Scientist: The site on this thioredoxin, from Planomicrobium sp. YIM 101495, features a loop tryptophan just before the catalytic cysteines. The binder is an 82-residue minibinder.

Target sequence: MAIVHGTDQNFKQEIAEGLVLVDFWATWCGPCKMIAPVLEELDAEMSDKVKIVKVDVDENQGTASDYGIMSIPTLLLMKDGETVDKVVGFRPKEALAELVNQHA

Starting binder: GEEEVIIFRKKDEESRRRFFDFLERYYPDMFDYEKMLNFFFSRKKFIVDSGDDLKFEKKDNVLTVTFTTEDGKKYRLIIIDN

Folding the sequences together gives this model.
């Protein structure tokens, strides 16, 4: 499954069902972009358990505001449309995998 | 180590350029500073925390950047939109 780019127009649809890991980032944010290869690895290993959605906060200020995103990088873990966990800052793949498994 | 505080003015082109140049000296290619500054000053509050003792914190019309260099010197850069 390919990583999905969430927008103000599609976000609620993309997070409506199942376990979804949402990455809030911006193109100008170097530290945020360091998470991208981690998410590619996680997707390759765990796409049967979690869907990954990336939201550019510059392009999608409505979504960032709706979920109270006041810092980046921030990751939200959502289950059936509800936030069940939140991670601020960089995390290695193993930590994100453990988080996913805790809620799968 | 004492913290050195340097103040910049967002609306002064030369001052703004010096702010970018100062950060680029220590964090080359880490950020698109023009886009970052535009993002921060389009809102009242926001934080970017890189995890390497580099933190950007926007409150009202002031963006504060704090970091510690490899030799242990601490900086607080303040860029103000007034």

How do they meet?

Colleague: The binder's second helix covers that tryptophan, the target's Trp28, while its second strand pairs with the target's Met70 to Ile72 loop. Nothing here is measured in a lab: both structures and outcomes are computed. Mutations are always in the binder, and each variant is compared with the parent sequence, the best so far.

Scientist: Val48, on that strand, rests against the target's Trp28 and Ile72. What does Val48Ile do?

Colleague: Predicted affinity decreases, and no reliable pose emerges. The space may be too tight for an extra carbon.

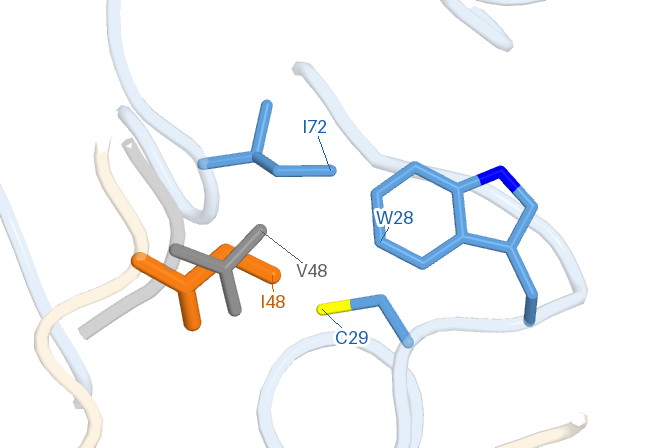
Val48Ile near the target's Trp28, Cys29 and Ile72, with the old side chain gray, the new one orange and target residues blue. In every panel, a dashed line is a polar contact in that particular model; only those that persist from model to model count as bonds in the text.

Scientist: Ser50, further along, touches the target's Pro31. What about Ser50Thr?

Colleague: The predicted effect is neutral. Threonine keeps that contact, and its added methyl apparently contributes little.

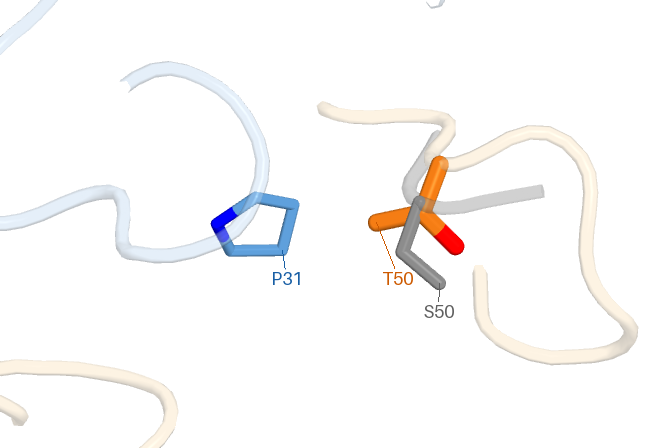
Ser50Thr beside the target's Pro31.

Scientist: Take Lys35Arg + Phe39Tyr + Lys45Glu + Phe46Gln. On the helix, Lys35 meets the target's Trp28, and Phe39 covers Trp28, Val57 and Asp58. On the strand, Lys45 grazes Met70, and Phe46 spans Met70, Ser71 and Ile72.

Colleague: That is a large predicted loss, with no dependable pose. Making both phenylalanine positions more polar may weaken hydrophobic packing, though no mutation is isolated.

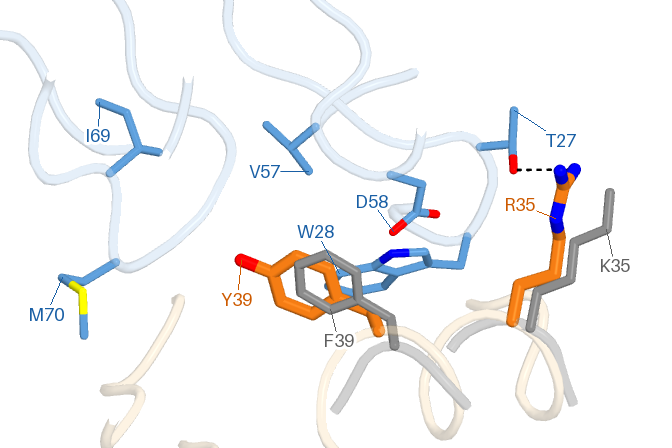
Phe39Tyr and Lys35Arg near the target's Trp28, Val57 and Asp58.

Scientist: And Phe31Leu + Phe46Leu? The binder's loop residue Phe31 lies against the target's Cys29 and Pro31, and Phe46 against Met70 to Ile72.

Colleague: It is much less likely to bind, by the model, and its placement is uncertain. Leucine is hydrophobic too, so ring size or shape probably matters at one or both positions.

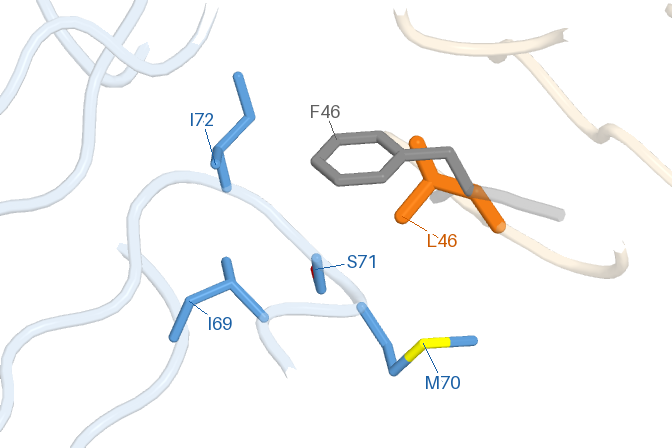
Phe46Leu beside the target's Met70, Ser71 and Ile72.

Scientist: Ile47 forms backbone hydrogen bonds with the target's Met70 and Ile72 and leans on Ser71. How does Ile47Thr fare?

Colleague: Predicted affinity increases, so this becomes the parent sequence. Thr47 keeps those contacts and adds a hydrogen bond with Ser71, while the binder's Phe40 now reaches Trp28. Threonine retains the branching that suits strands, and its polarity may fit better beside serine.

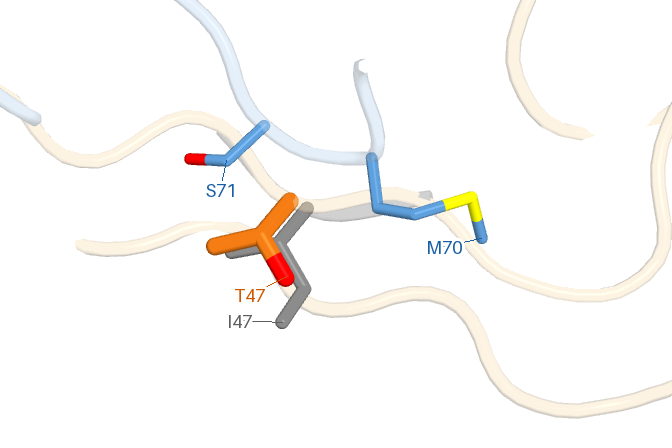
Ile47Thr beside the target's Met70 and Ser71.

Scientist: What of Met30Tyr + Lys35Asp + Met36Leu + Thr47Ile? The binder's loop residue Met30 bonds to the target's Gly30, backbone to backbone, and touches Gly30 and Pro31. Lys35 and Met36 flank Trp28, and Thr47 holds Met70 to Ile72.

Colleague: The predicted effect is strongly negative, with no convincing pose. Restoring isoleucine presumably surrenders the earlier gain, and the other mutations may disturb packing around the catalytic site.

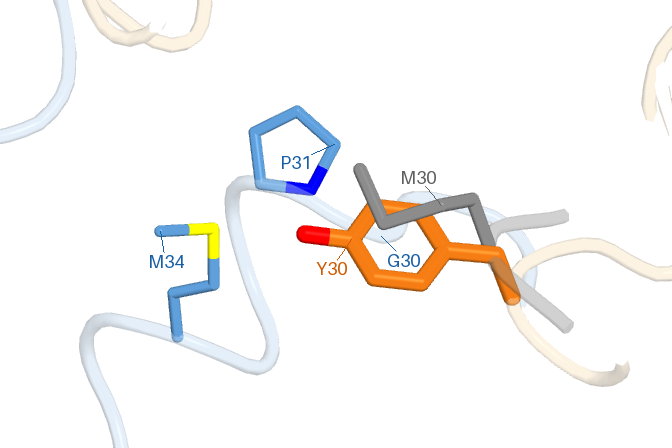
Met30Tyr near the target's Gly30, Pro31 and Met34.

Scientist: And Thr47Glu alone, where threonine bonds with the target's Met70, Ser71 and Ile72?

Colleague: Predicted affinity is about the same. Glutamate keeps the backbone pairing and touches Ser71, but loses the hydrogen bond to it. That suggests polarity matters more here than that bond or the branching.

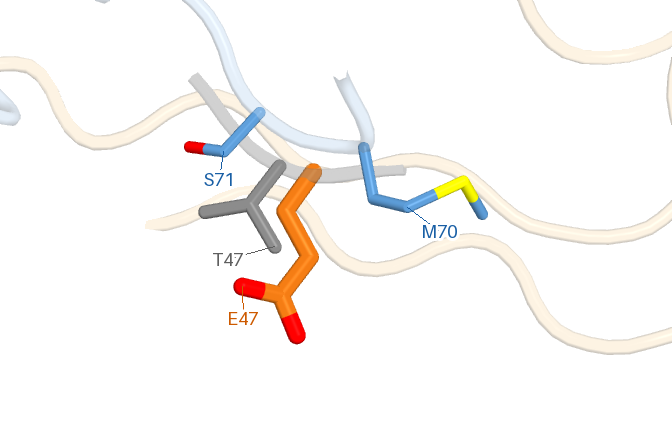
Thr47Glu beside the target's Met70 and Ser71.

Scientist: Lys35Asn + Ser50Met changes residues touching the target's Trp28 and Pro31, respectively. What happens?

Colleague: There is a predicted loss. Both new residues keep those partners, so the contacts don't explain it. Asparagine may cover less of the ring, or methionine may crowd the proline.

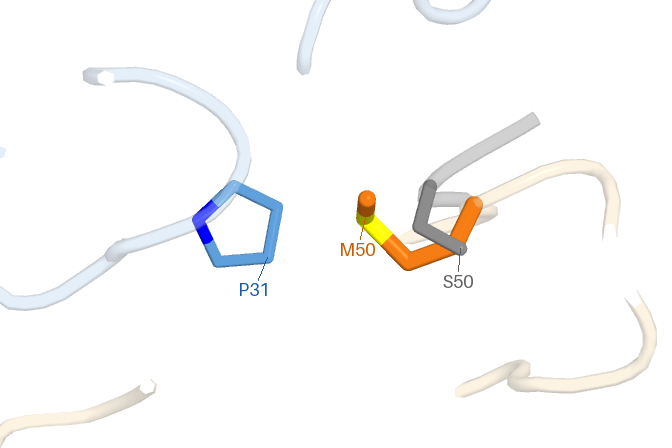
Ser50Met beside the target's Pro31.

Scientist: How about Met30Ile + Val48Tyr? Met30 sits on the target's Gly30 and Pro31, and Val48 on Trp28 and Ile72.

Colleague: Predicted affinity decreases sharply, and the model cannot settle on a pose. Since even isoleucine is disfavored at 48, tyrosine's bulk is a plausible cause, though Met30Ile may contribute.

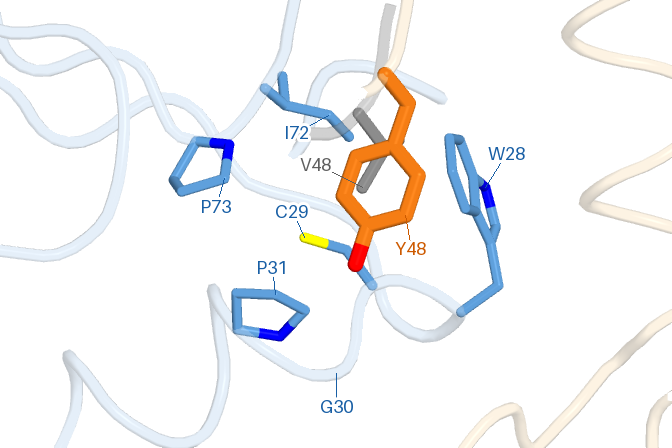
Val48Tyr near the target's Trp28, Pro31 and Ile72.

Scientist: Consider Phe31Tyr + Lys35Glu + Thr47Lys + Val48Gln. The old residues contact the target's Cys29 and Pro31, Trp28, Met70 to Ile72, and Trp28 and Ile72, in that order.

Colleague: This variant is far less likely to bind, by the model, and has no trustworthy pose. Glutamine may be too long and polar for valine's hydrophobic niche, but the effects can't be separated.

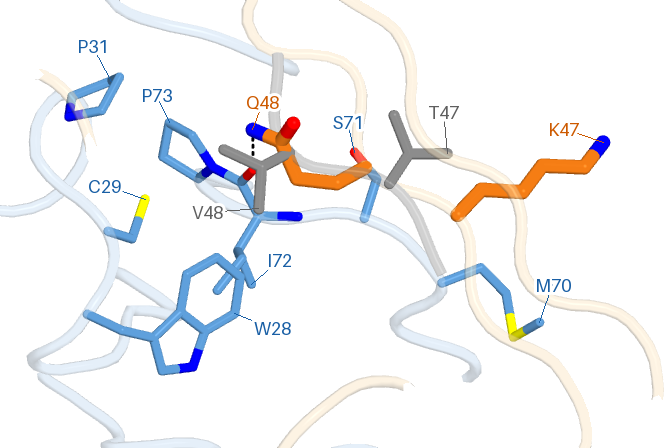
Val48Gln and Thr47Lys near the target's Trp28, Met70, Ser71 and Ile72.

Scientist: What about Met30Phe + Phe39Ser + Arg43Val + Phe46Thr? Met30 meets the target's Gly30 and Pro31; Phe39 meets Trp28, Val57 and Asp58. Arg43, in a binder loop, brushes Gln61, and Phe46 covers Met70 to Ile72.

Colleague: The predicted loss is large, and the arrangement is unresolved. Serine and threonine probably leave much of the aromatic rings' space empty.

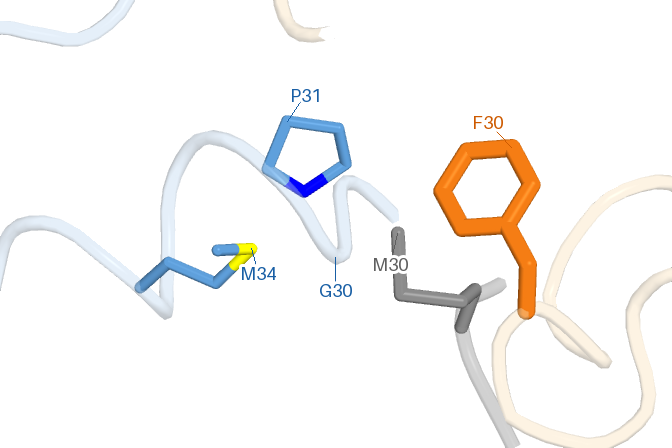
Met30Phe, laid onto the parent's pose, near the target's Gly30, Pro31 and Met34.

Scientist: And Phe46Asp by itself, replacing the ring against the target's Met70, Ser71 and Ile72?

Colleague: Predicted affinity decreases steeply, with no credible pose. Here the effect belongs to one position. Aspartate likely forfeits the ring's packing while putting a charge against a largely hydrophobic patch.

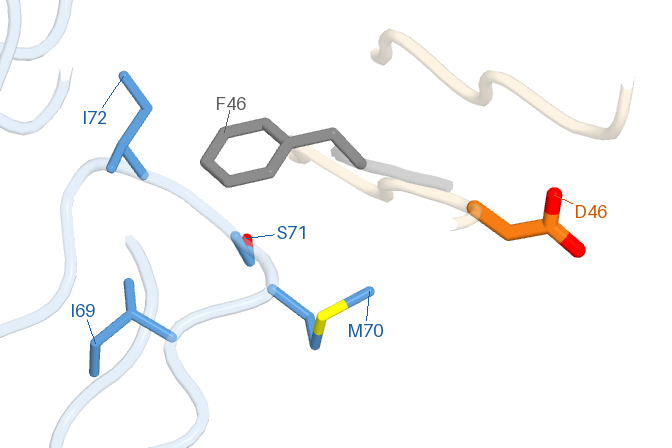
Phe46Asp, laid onto the parent's pose, beside the target's Met70, Ser71 and Ile72.

Scientist: Now Phe31Tyr + Phe39Lys + Lys45Gly + Phe46Lys. Phe31 touches the target's Cys29 and Pro31, and Phe39 touches Trp28, Val57 and Asp58. Lys45 skims Met70, and Phe46 lies along Met70 to Ile72.

Colleague: The predicted effect is heavily negative, leaving the pose in doubt. Lysines may replace the rings poorly, even with the target's Asp58 nearby, and glycine could loosen the strand.

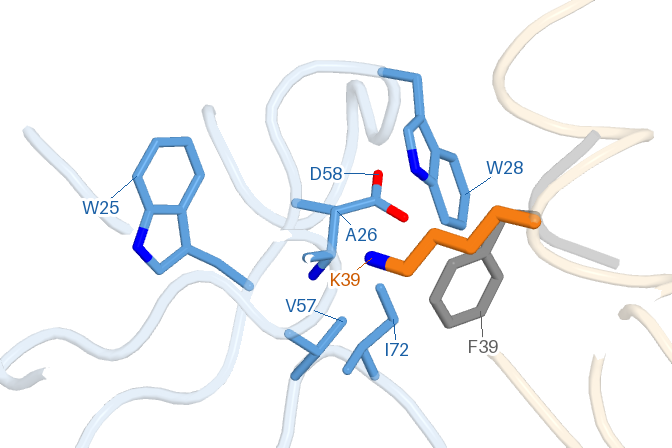
Phe39Lys, laid onto the parent's pose, near the target's Trp28, Val57 and Asp58.

Scientist: What comes of Met30Lys + Phe31Asn + Phe40Tyr + Lys45Tyr? The binder's Met30 and Phe31 together cover the target's Cys29 to Pro31, the helix residue Phe40 touches Trp28, and Lys45 just reaches Met70.

Colleague: A large predicted loss, without a reliable pose. Phe39 and Phe46 are intact, so they evidently don't suffice. Stripping the catalytic site of its hydrophobic cover is one possible explanation.

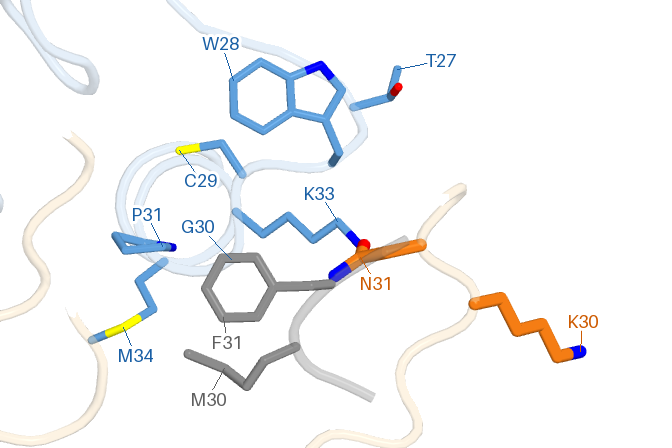
Phe31Asn and Met30Lys near the target's Cys29, Gly30 and Pro31.

Scientist: Try Asp32Phe + Met36Asp + Phe46Ile + Ser50Arg. The loop residue Asp32 touches the target's Trp28 and bonds to it through the backbone. Met36 also meets Trp28, Phe46 meets Met70 to Ile72, and Ser50 meets Pro31.

Colleague: It is much less likely to bind, by the model, which finds no firm placement. A charge beside Trp28, the missing ring at 46 or added bulk at 32 and 50 could each contribute.

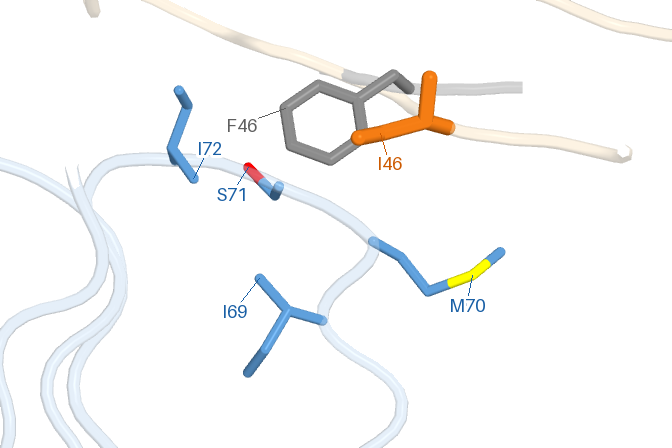
Phe46Ile beside the target's Met70, Ser71 and Ile72.

Scientist: And Glu2Pro + Ser50Gly? Glu2, in the binder's opening loop, has no lasting target contact, while Ser50 rests on the target's Pro31.

Colleague: Predicted affinity increases greatly, making this the parent sequence. Pro2 makes no steady contact either, and Gly50 only grazes Pro31. The binder's Arg43 gains a hydrogen bond to the target's Gln61, and Phe40 leaves Trp28. Glycine may let the binder settle better, or proline may stiffen its end; neither is tested alone.

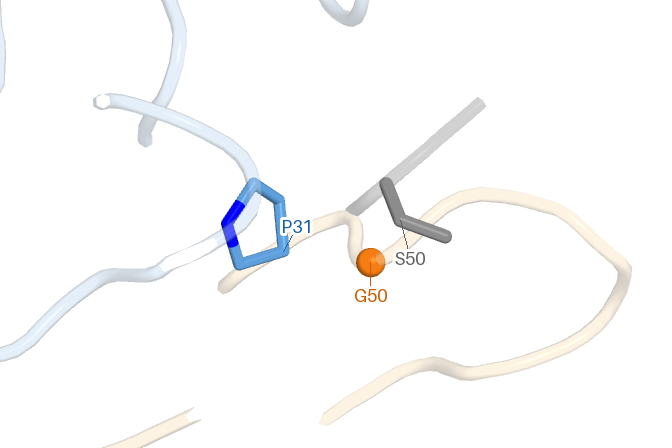
Ser50Gly beside the target's Pro31.

Scientist: In this parent, the strand residue Asp49 makes a backbone hydrogen bond with the target's Ile72. What does Asp49Glu do?

Colleague: There is no clear predicted gain or loss. Glutamate keeps the charge and the bond, which apparently tolerates a longer side chain.

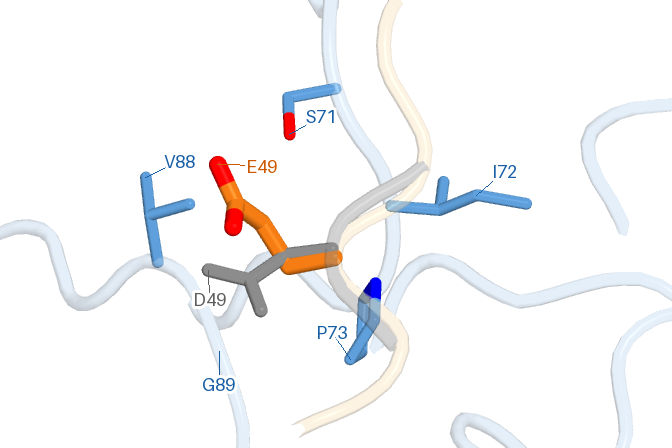
Asp49Glu near the target's Ile72, Val88 and Gly89.

Scientist: How about Phe39Asp + Lys45Arg + Phe46Val + Asp49Gln? Phe39 covers the target's Trp28, Val57 and Asp58, Lys45 now lies against Met70, Phe46 spans Met70 to Ile72, and Asp49 bonds with Ile72.

Colleague: Predicted affinity decreases markedly, and no dependable pose remains. Losing both rings is a likely cause, and the new aspartate may also repel the target's Asp58.

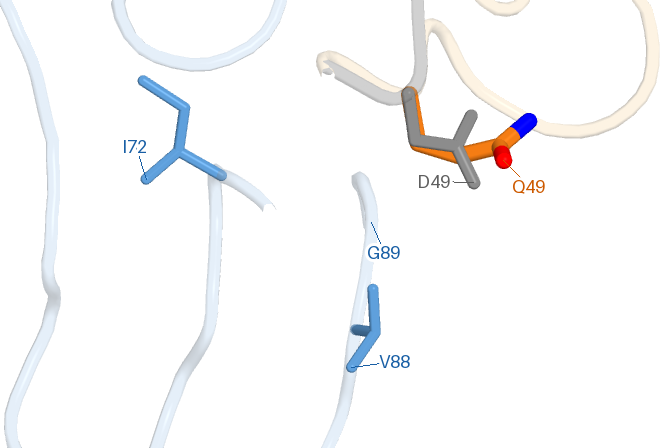
Asp49Gln near the target's Ile72, Val88 and Gly89.

Scientist: What of Ile6Leu + Glu13Lys + Phe40Leu + Asn61Asp? These sit in the binder's first strand, first helix, second helix and a loop, and none steadily touches the target.

Colleague: The predicted effect is positive, so it is carried forward. The new residues make no steady contacts either, and Val48 loses its contact with the target's Ile72. The interface doesn't explain the gain, which might arise within the binder's own fold.

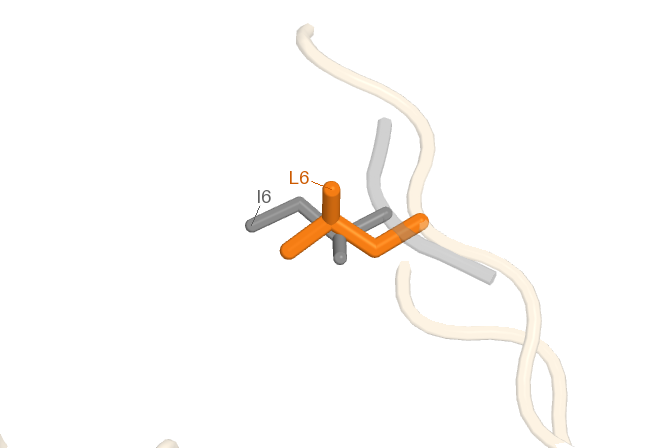
Ile6Leu, with no target residue close enough to be drawn.

Scientist: Which design is best overall?

Colleague: That one, combining Glu2Pro + Ile6Leu + Glu13Lys + Phe40Leu + Ile47Thr + Ser50Gly + Asn61Asp. It shows a large predicted gain over the start, with a confidently modelled interface.

Final binder: GPEEVLIFRKKDKESRRRFFDFLERYYPDMFDYEKMLNFLFSRKKFTVDGGDDLKFEKKDDVLTVTFTTEDGKKYRLIIIDN

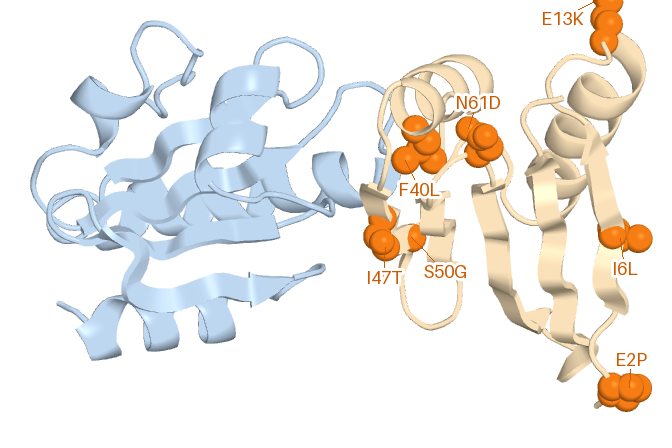
The whole final complex, with the target pale blue, the binder pale orange and side chains that differ from the start as orange spheres.

Scientist: So what does this target want from a binder?

Colleague: The predictions favor enclosing its Trp28 with the binder's Asp32, Lys35, Met36, Phe39 and a compact Val48, and covering its Cys29 to Pro31 with the hydrophobic Met30 and Phe31. Along its Met70 to Ile72 loop, they favor an aromatic Phe46 and backbone pairing through 47 and 49, with threonine or glutamate at 47 and either acidic residue at 49. A small residue seems to suit 50, and the binder's Arg43 offers a hydrogen bond to the target's Gln61.

The clearest things to avoid are aspartate at 46 and extra bulk at 48. The predictions also discourage replacing Met30, Phe31 or Phe39, or putting long side chains at 50, though that evidence comes only from combined mutations.